Nanobody variants against Diazepam-binding inhibitor-like 5

The surface this nanobody covers on Diazepam-binding inhibitor-like 5 is mostly helical, with adjoining loops, and mixes lysines and acidic residues with exposed hydrophobic side chains. All structures and outcomes here are computed, so a prediction rather than an experiment decides how each edit fares.

Target sequence: MFLTLHPPAFSAGHHLERAEGPSLSTPMCQVEFEMACAAIKQLKGPVSDQEKLLVYSYYKQATQGDCNIPAPPATDLKAKAKWEAWNENKGMSKMDAMRIYIAKVEELKKNEAG

Starting nanobody: QVQLQESGGGLVQAGGSLRLSCTTSGFTTPPASYSWFRQAPGEEREFVGAIFLGGGSTDYADSVKGRFTISRDNAKNTFYLQMNSLKTEDTAVYYCAAVRLGRDIDDSYTIYWGQGTQVTVSS

The two are predicted to dock like this:
Amino acid sequence: MFLTLHPPAFSAGHHLERAEGPSLSTPMCQVEFEMACAAIKQLKGPVSDQEKLLVYSYYKQATQGDCNIPAPPATDLKAKAKWEAWNENKGMSKMDAMRIYIAKVEELKKNEAG
Amino acid sequence: QVQLQESGGGLVQAGGSLRLSCTTSGFTTPPASYSWFRQAPGEEREFVGAIFLGGGSTDYADSVKGRFTISRDNAKNTFYLQMNSLKTEDTAVYYCAAVRLGRDIDDSYTIYWGQGTQVTVSS
Repeated sequence: MFLTLHPPAFSAGHHLERAEGPSLSTPMCQVEFEMACAAIKQLKGPVSDQEKLLVYSYYKQATQGDCNIPAPPATDLKAKAKWEAWNENKGMSKMDAMRIYIAKVEELKKNEAG
Repeated sequence: QVQLQESGGGLVQAGGSLRLSCTTSGFTTPPASYSWFRQAPGEEREFVGAIFLGGGSTDYADSVKGRFTISRDNAKNTFYLQMNSLKTEDTAVYYCAAVRLGRDIDDSYTIYWGQGTQVTVSS
């Protein structure tokens, strides 16, 4: 029996954080995160811009923490979209970001396995 | 064959309100952002505001903060610019835009522009 998870507080989409199995400890979460980073390189990856930005944002939060650079000029629309996605996760712990990233990579693996 | 089409422009007195619409078509998946720009005669095109579809956050130029609001209606493939407390300096052609990212997020991107709609604010 497991409680299924609800999406992260900042996200309007689904995701979640719960729910399958016990929470990873810090050392195990770091290992699983590094494995997820390696695995995603073997995938075609997210197709939609929302998924691309989502994956990017959790990676940045997990590795660098809260967005700490000034917003790029609004006319640089690509950089601005990336910055906004990273900044959306402000306040999320690096550990929570790792867990969400790991879950997202597992979702991508399942989608591509068919 | 992505297309963006603005509507709702026109003549309004200072202090008034207008709502612009941008109807989108041809997107097989949602773009990274929707935005509004404007261009007054003799000026360069300037940023007005954007909504970022990853988290739904918005950003606005300082000159319009508190007066303009971007919203969207995904069921109608339309996003909006609500303009309140209009000033004569808001007179411009307003363009909507959408940004699509490449397959790799660090690759090139594409900006799709509408053809523009005139907003004229008279004193």

Numbering runs sequentially along each chain and follows no antibody scheme. Every edit is in the binder, and each step is compared with the current lead, initially the starting nanobody.

Step 1 is L101R in CDR3, where the leucine lies against target D49 and L53 and makes a backbone hydrogen bond to D49. Predicted affinity falls, and the edit is dropped. The variant cannot be placed reliably, so there are no new contacts to inspect. A long, charged side chain probably suits this partly hydrophobic site poorly, despite the aspartate nearby.

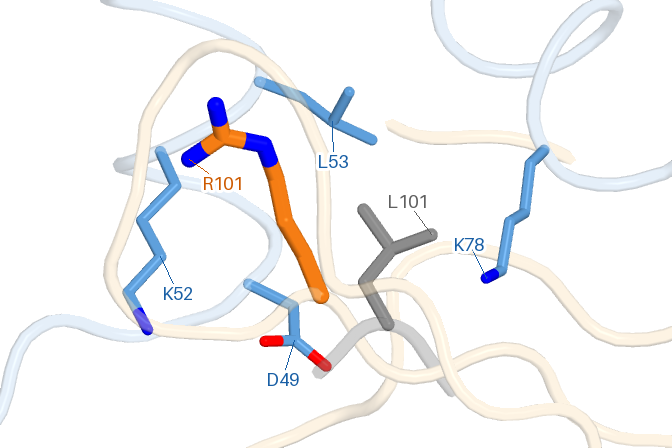
L101R is shown with the old side chain in gray, the new one in orange, and target D49, K52, L53 and K78 in blue. Dashes in these pictures mark polar contacts in a single prediction; only those that persist from model to model count as bonds in the text.

Step 2, D107G, removes a CDR3 side chain at a position that hydrogen bonds to target K78 through its backbone. The result is a predicted gain and becomes the current lead. Glycine keeps the bond, and binder L101 now also reaches target K78. The aspartate seems dispensable, and glycine may let the loop settle more closely.

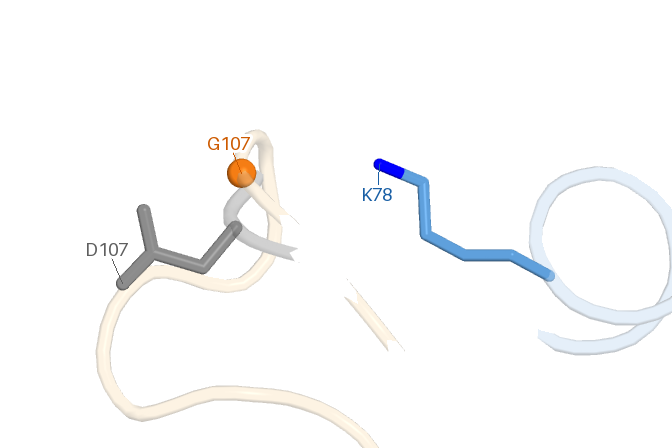
D107G is shown beside target K78.

Step 3 is G54L in CDR2, where the glycine only grazes target Q50. Predicted affinity rises sharply, and the edit is kept. The leucine nestles against target L53, L54 and A85, while binder L53, D59 and L101 add contacts with target D49, A74 and K52, respectively. The likely benefit is burial of a hydrophobic patch that glycine could not cover.

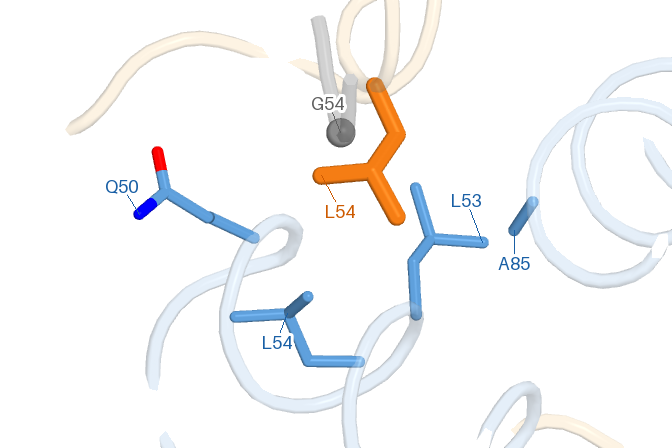
G54L appears with target Q50, L53, L54 and A85.

Step 4, L53K, changes the neighboring CDR2 leucine, which rests on target D49 and Q50. This variant is expected to be a much weaker binder, so leucine stays. No dependable model of the complex emerges. Leucine's packing may be worth more here than any attraction between lysine and the target aspartate.

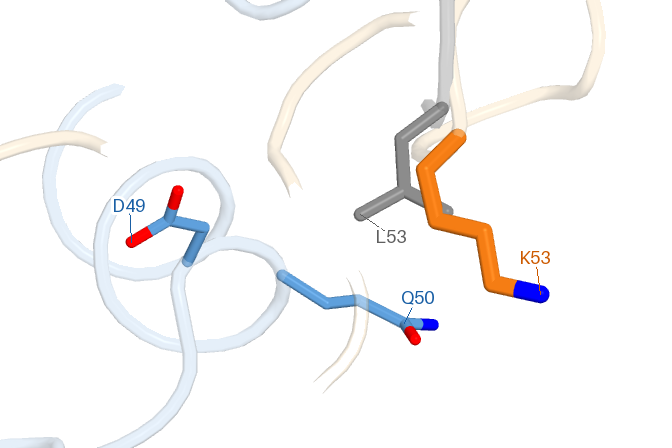
L53K is drawn with target D49 and Q50.

Step 5 makes V99L in CDR3, where valine touches target L77. The variant is a better predicted binder and takes over as the current lead. Leucine holds the same contact. Elsewhere, binder R103 gains a hydrogen bond to the target L43 backbone and contact with K44, while binder I105 leaves target K52. The larger side chain may fill the space better and adjust how the loop sits.

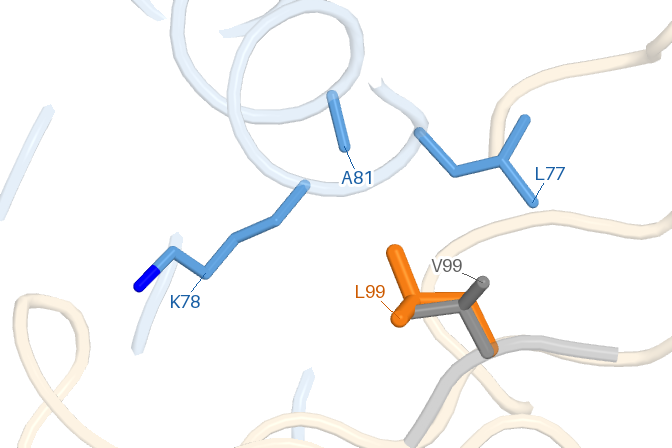
V99L is shown with target L77, K78 and A81.

Step 6 is L101P. By now this leucine contacts target D49, K52, L53 and K78, with backbone hydrogen bonds to D49 and K52. The predicted loss is large, and the edit is discarded. Proline retains only packing against D49. Binder A32 and L53 lose their hold on that residue, although binder P31 and L54 gain backbone bonds to target Q50. Proline has no amide hydrogen and restricts the backbone, so it probably disrupts both bonding and fit.

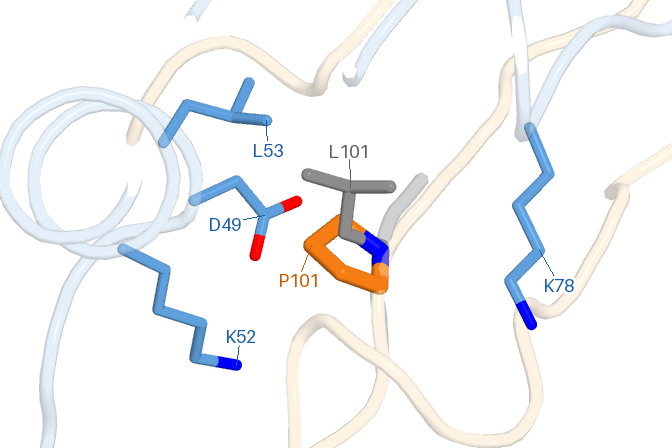
L101P appears with target D49, K52, L53 and K78.

Step 7, R103L, replaces the CDR3 arginine that hydrogen bonds to the backbone of target L43 and K44 and lies along K44. Predicted affinity falls, so arginine remains. Leucine merely brushes target K52, and binder L101 loses its packing there. The exposed backbone of this target loop seems to favor a long hydrogen bond donor.

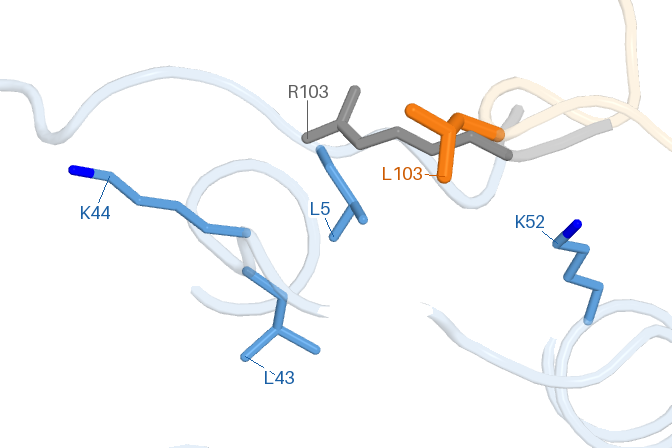
R103L is drawn with target L5, L43, K44 and K52.

Step 8 is R100Y, at a CDR3 arginine that leans on target D49 and forms a salt bridge with it. This is a poorer predicted binder and is set aside. Tyrosine hardly reaches D49, and binder L53, D59 and L101 lose packing with target D49, A74 and K52, respectively. The missing charge may matter, but so may a bulky ring unsettling its neighbors.

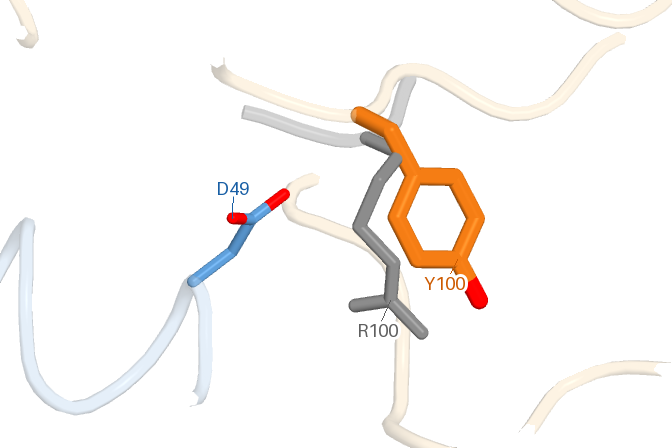
R100Y is shown beside target D49.

Step 9 makes A32V in CDR1, where alanine sits against target D49 and bonds to it through the backbone. Predicted affinity is essentially unchanged, and alanine stays. Valine touches target D49 and L53 but gives up the bond. Binder P30 and P31 gain backbone bonds to target Q50, binder F52 trades target E84 for L77, and binder L53 loses its contacts. These changes plausibly cancel out.

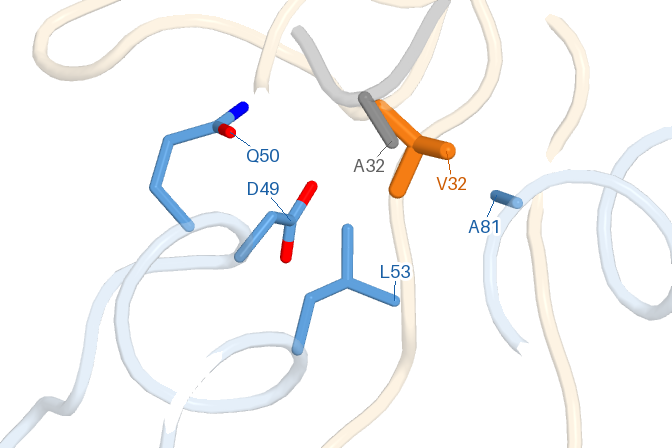
A32V appears with target D49, Q50, L53 and A81.

Step 10, I105F, alters the CDR3 isoleucine seated against target L53, Y56 and K82. Predicted affinity falls steeply, and the current lead stands. Phenylalanine instead meets target I40, V47, K52 and V55. Binder R100 and L101 lose some packing, and binder R103 loses its bond to target L43. The ring apparently cannot fit isoleucine's site and disturbs the loop by lodging elsewhere.

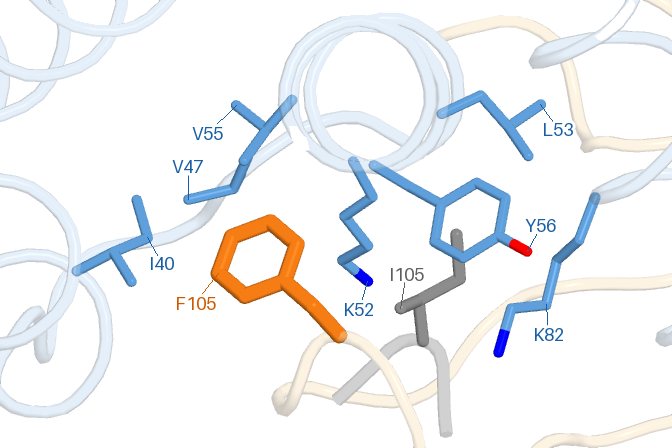
I105F is shown among target I40, V47, K52, L53, V55, Y56 and K82.

Step 11 is S33V, at a CDR1 serine with no consistent target contact. The variant is expected to be a stronger binder and becomes the current lead. Valine reaches target L77, and binder I105 gains a backbone bond to target K78, though binder R100 loses its packing on target D49. Valine likely helps binder F37 and L99 bury the target leucine.

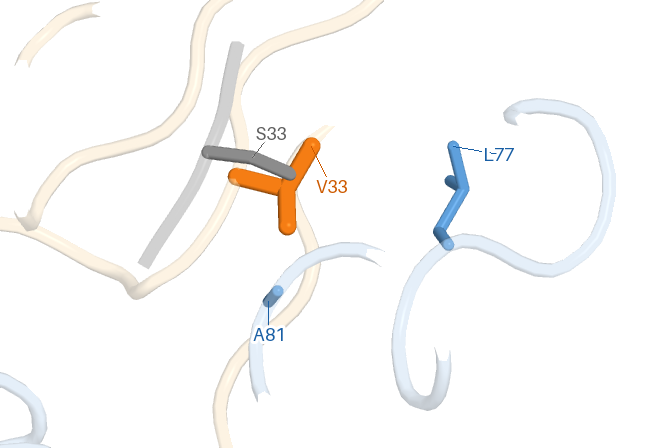
S33V is drawn with target L77 and A81.

Step 12, P31K, replaces a CDR1 proline that only skims target D49. There is no appreciable predicted change, so the edit is not carried forward. Lysine makes equally little contact, suggesting that this position is too peripheral for its charge to help.

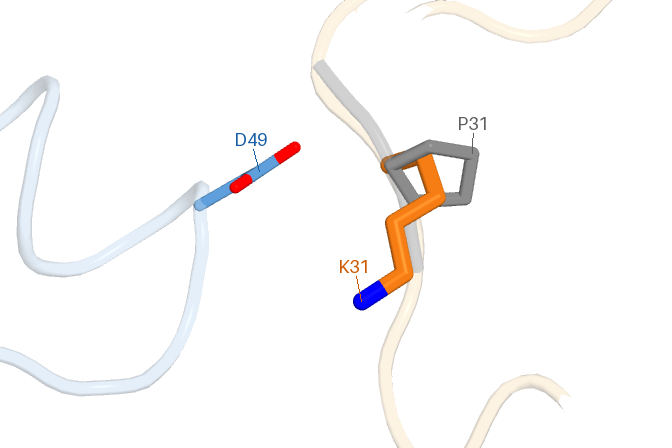
P31K appears beside target D49.

Step 13 is A32K, at the alanine that packs against target D49 and makes a backbone bond to it. A large predicted loss follows, and alanine is retained. Lysine touches target D49 and Q50 and hydrogen bonds to Q50, but the nanobody shifts on the target. Framework F37 comes off target L77, and binder L53 comes off target D49 and Q50. There seems to be room here for valine, but not for a long, charged side chain.

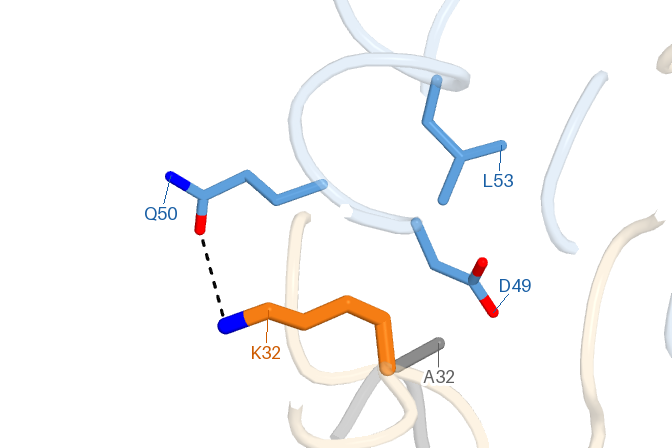
A32K is shown with target D49, Q50 and L53.

Step 14 makes L53S, at the CDR2 leucine covering target D49 and Q50. The variant is expected to be a weaker binder and is dropped. Serine contacts Q50 and forms a backbone bond with it, but no longer packs against D49. Together with the lysine result, this suggests that the position needs nonpolar bulk even though its partners are polar.

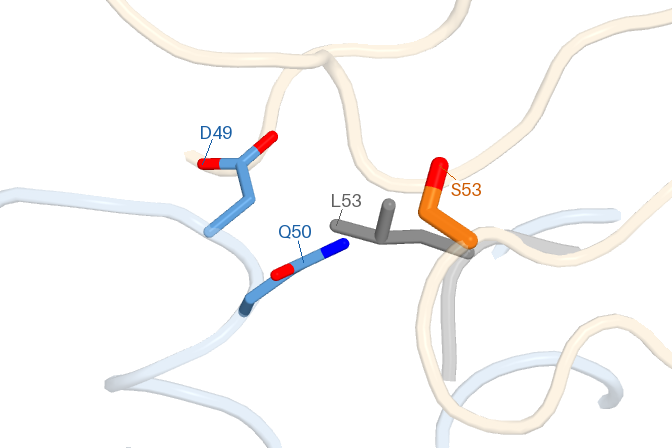
L53S is drawn beside target D49 and Q50.

Step 15, V33N, swaps out the CDR1 valine resting on target L77. Predicted affinity falls, and valine stays. Asparagine still touches L77 and adds a hydrogen bond to its backbone. That bond probably does not repay the cost of stripping water from an amide in hydrophobic surroundings.

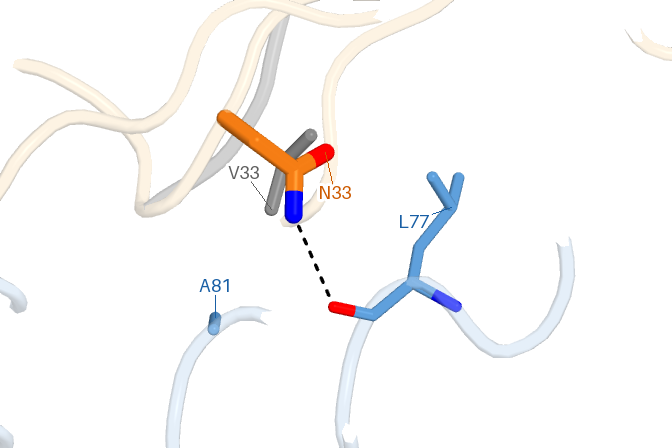
V33N appears with target L77 and A81.

Step 16 is R100S, at an arginine that has only glancing contact with target D49 in the current lead. Predicted affinity holds about level, and the edit is not adopted. Serine scarcely meets D49 either. Arginine therefore looks dispensable at this stage, which hints that bulk was tyrosine's problem, although that edit was made while the salt bridge was present.

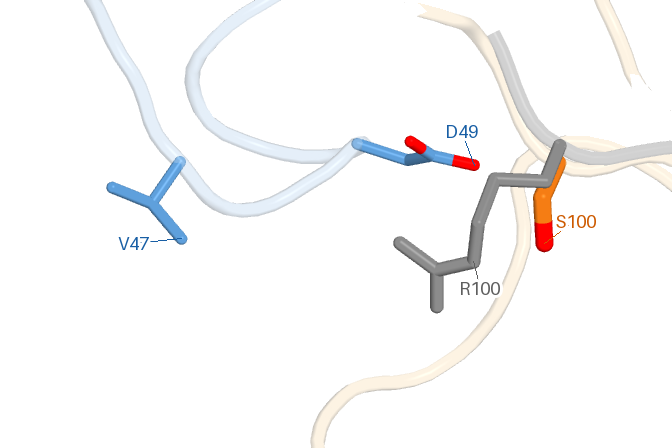
R100S is shown with target V47 and D49.

Step 17, Y109T, replaces the CDR3 tyrosine lying against target K78. It brings neither a clear predicted gain nor a loss, so tyrosine remains. Threonine keeps the contact, while binder R103 loses its bond to the target K44 backbone. The aromatic ring does not appear essential.

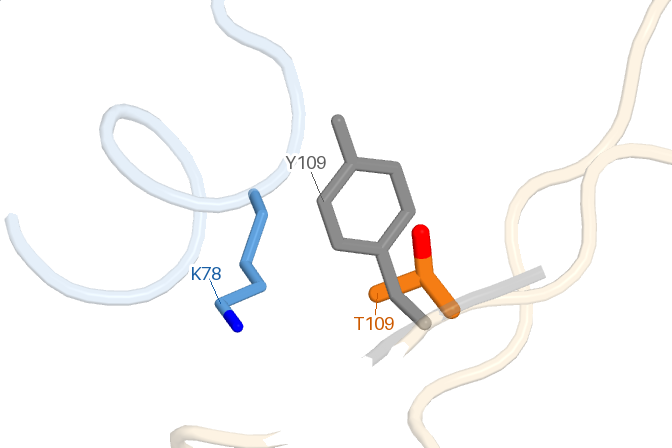
Y109T is drawn beside target K78.

The best design overall is the one from step 11. It carries S33V, G54L, V99L and D107G, has a confidently modelled interface, and is a far better predicted binder than the start.

Final nanobody: QVQLQESGGGLVQAGGSLRLSCTTSGFTTPPAVYSWFRQAPGEEREFVGAIFLLGGSTDYADSVKGRFTISRDNAKNTFYLQMNSLKTEDTAVYYCAALRLGRDIDGSYTIYWGQGTQVTVSS

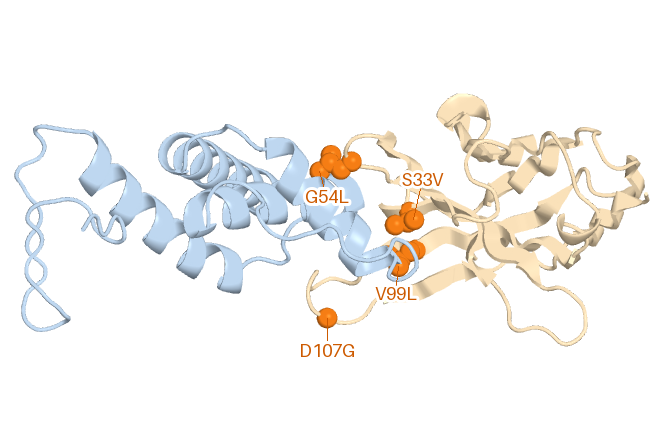
The whole final complex has the target in pale blue and the binder in pale orange, with side chains that differ from the start as orange spheres.

Against this target, the predictions chiefly favor hydrophobic side chains of the proper size. Binder L54 covers target L53, L54 and A85, while binder V33 and L99 join framework F37 and F47 around target L77. Binder positions 53 and 101 do best with leucine among the residues tried, and 105 with isoleucine. On the polar side, the predictions favor arginine at binder position 103 to reach the backbone of target L43 and K44, and CDR3 backbone bonds to target D49, K52 and K78, with glycine at binder position 107. Binder F52, S57, D59 and D106 also engage the target helix from K80 to E84, but their contributions are untested.

Binder position 32 is best kept small, whereas 31, 100 and 109 each tolerate a substitution without benefit. The predictions disfavor proline at 101, aromatic rings at 100 or 105, leucine at 103, and polar replacements at 33 or 53. They also disfavor positive charges at 32, 53 or 101, however close those positions are to target D49.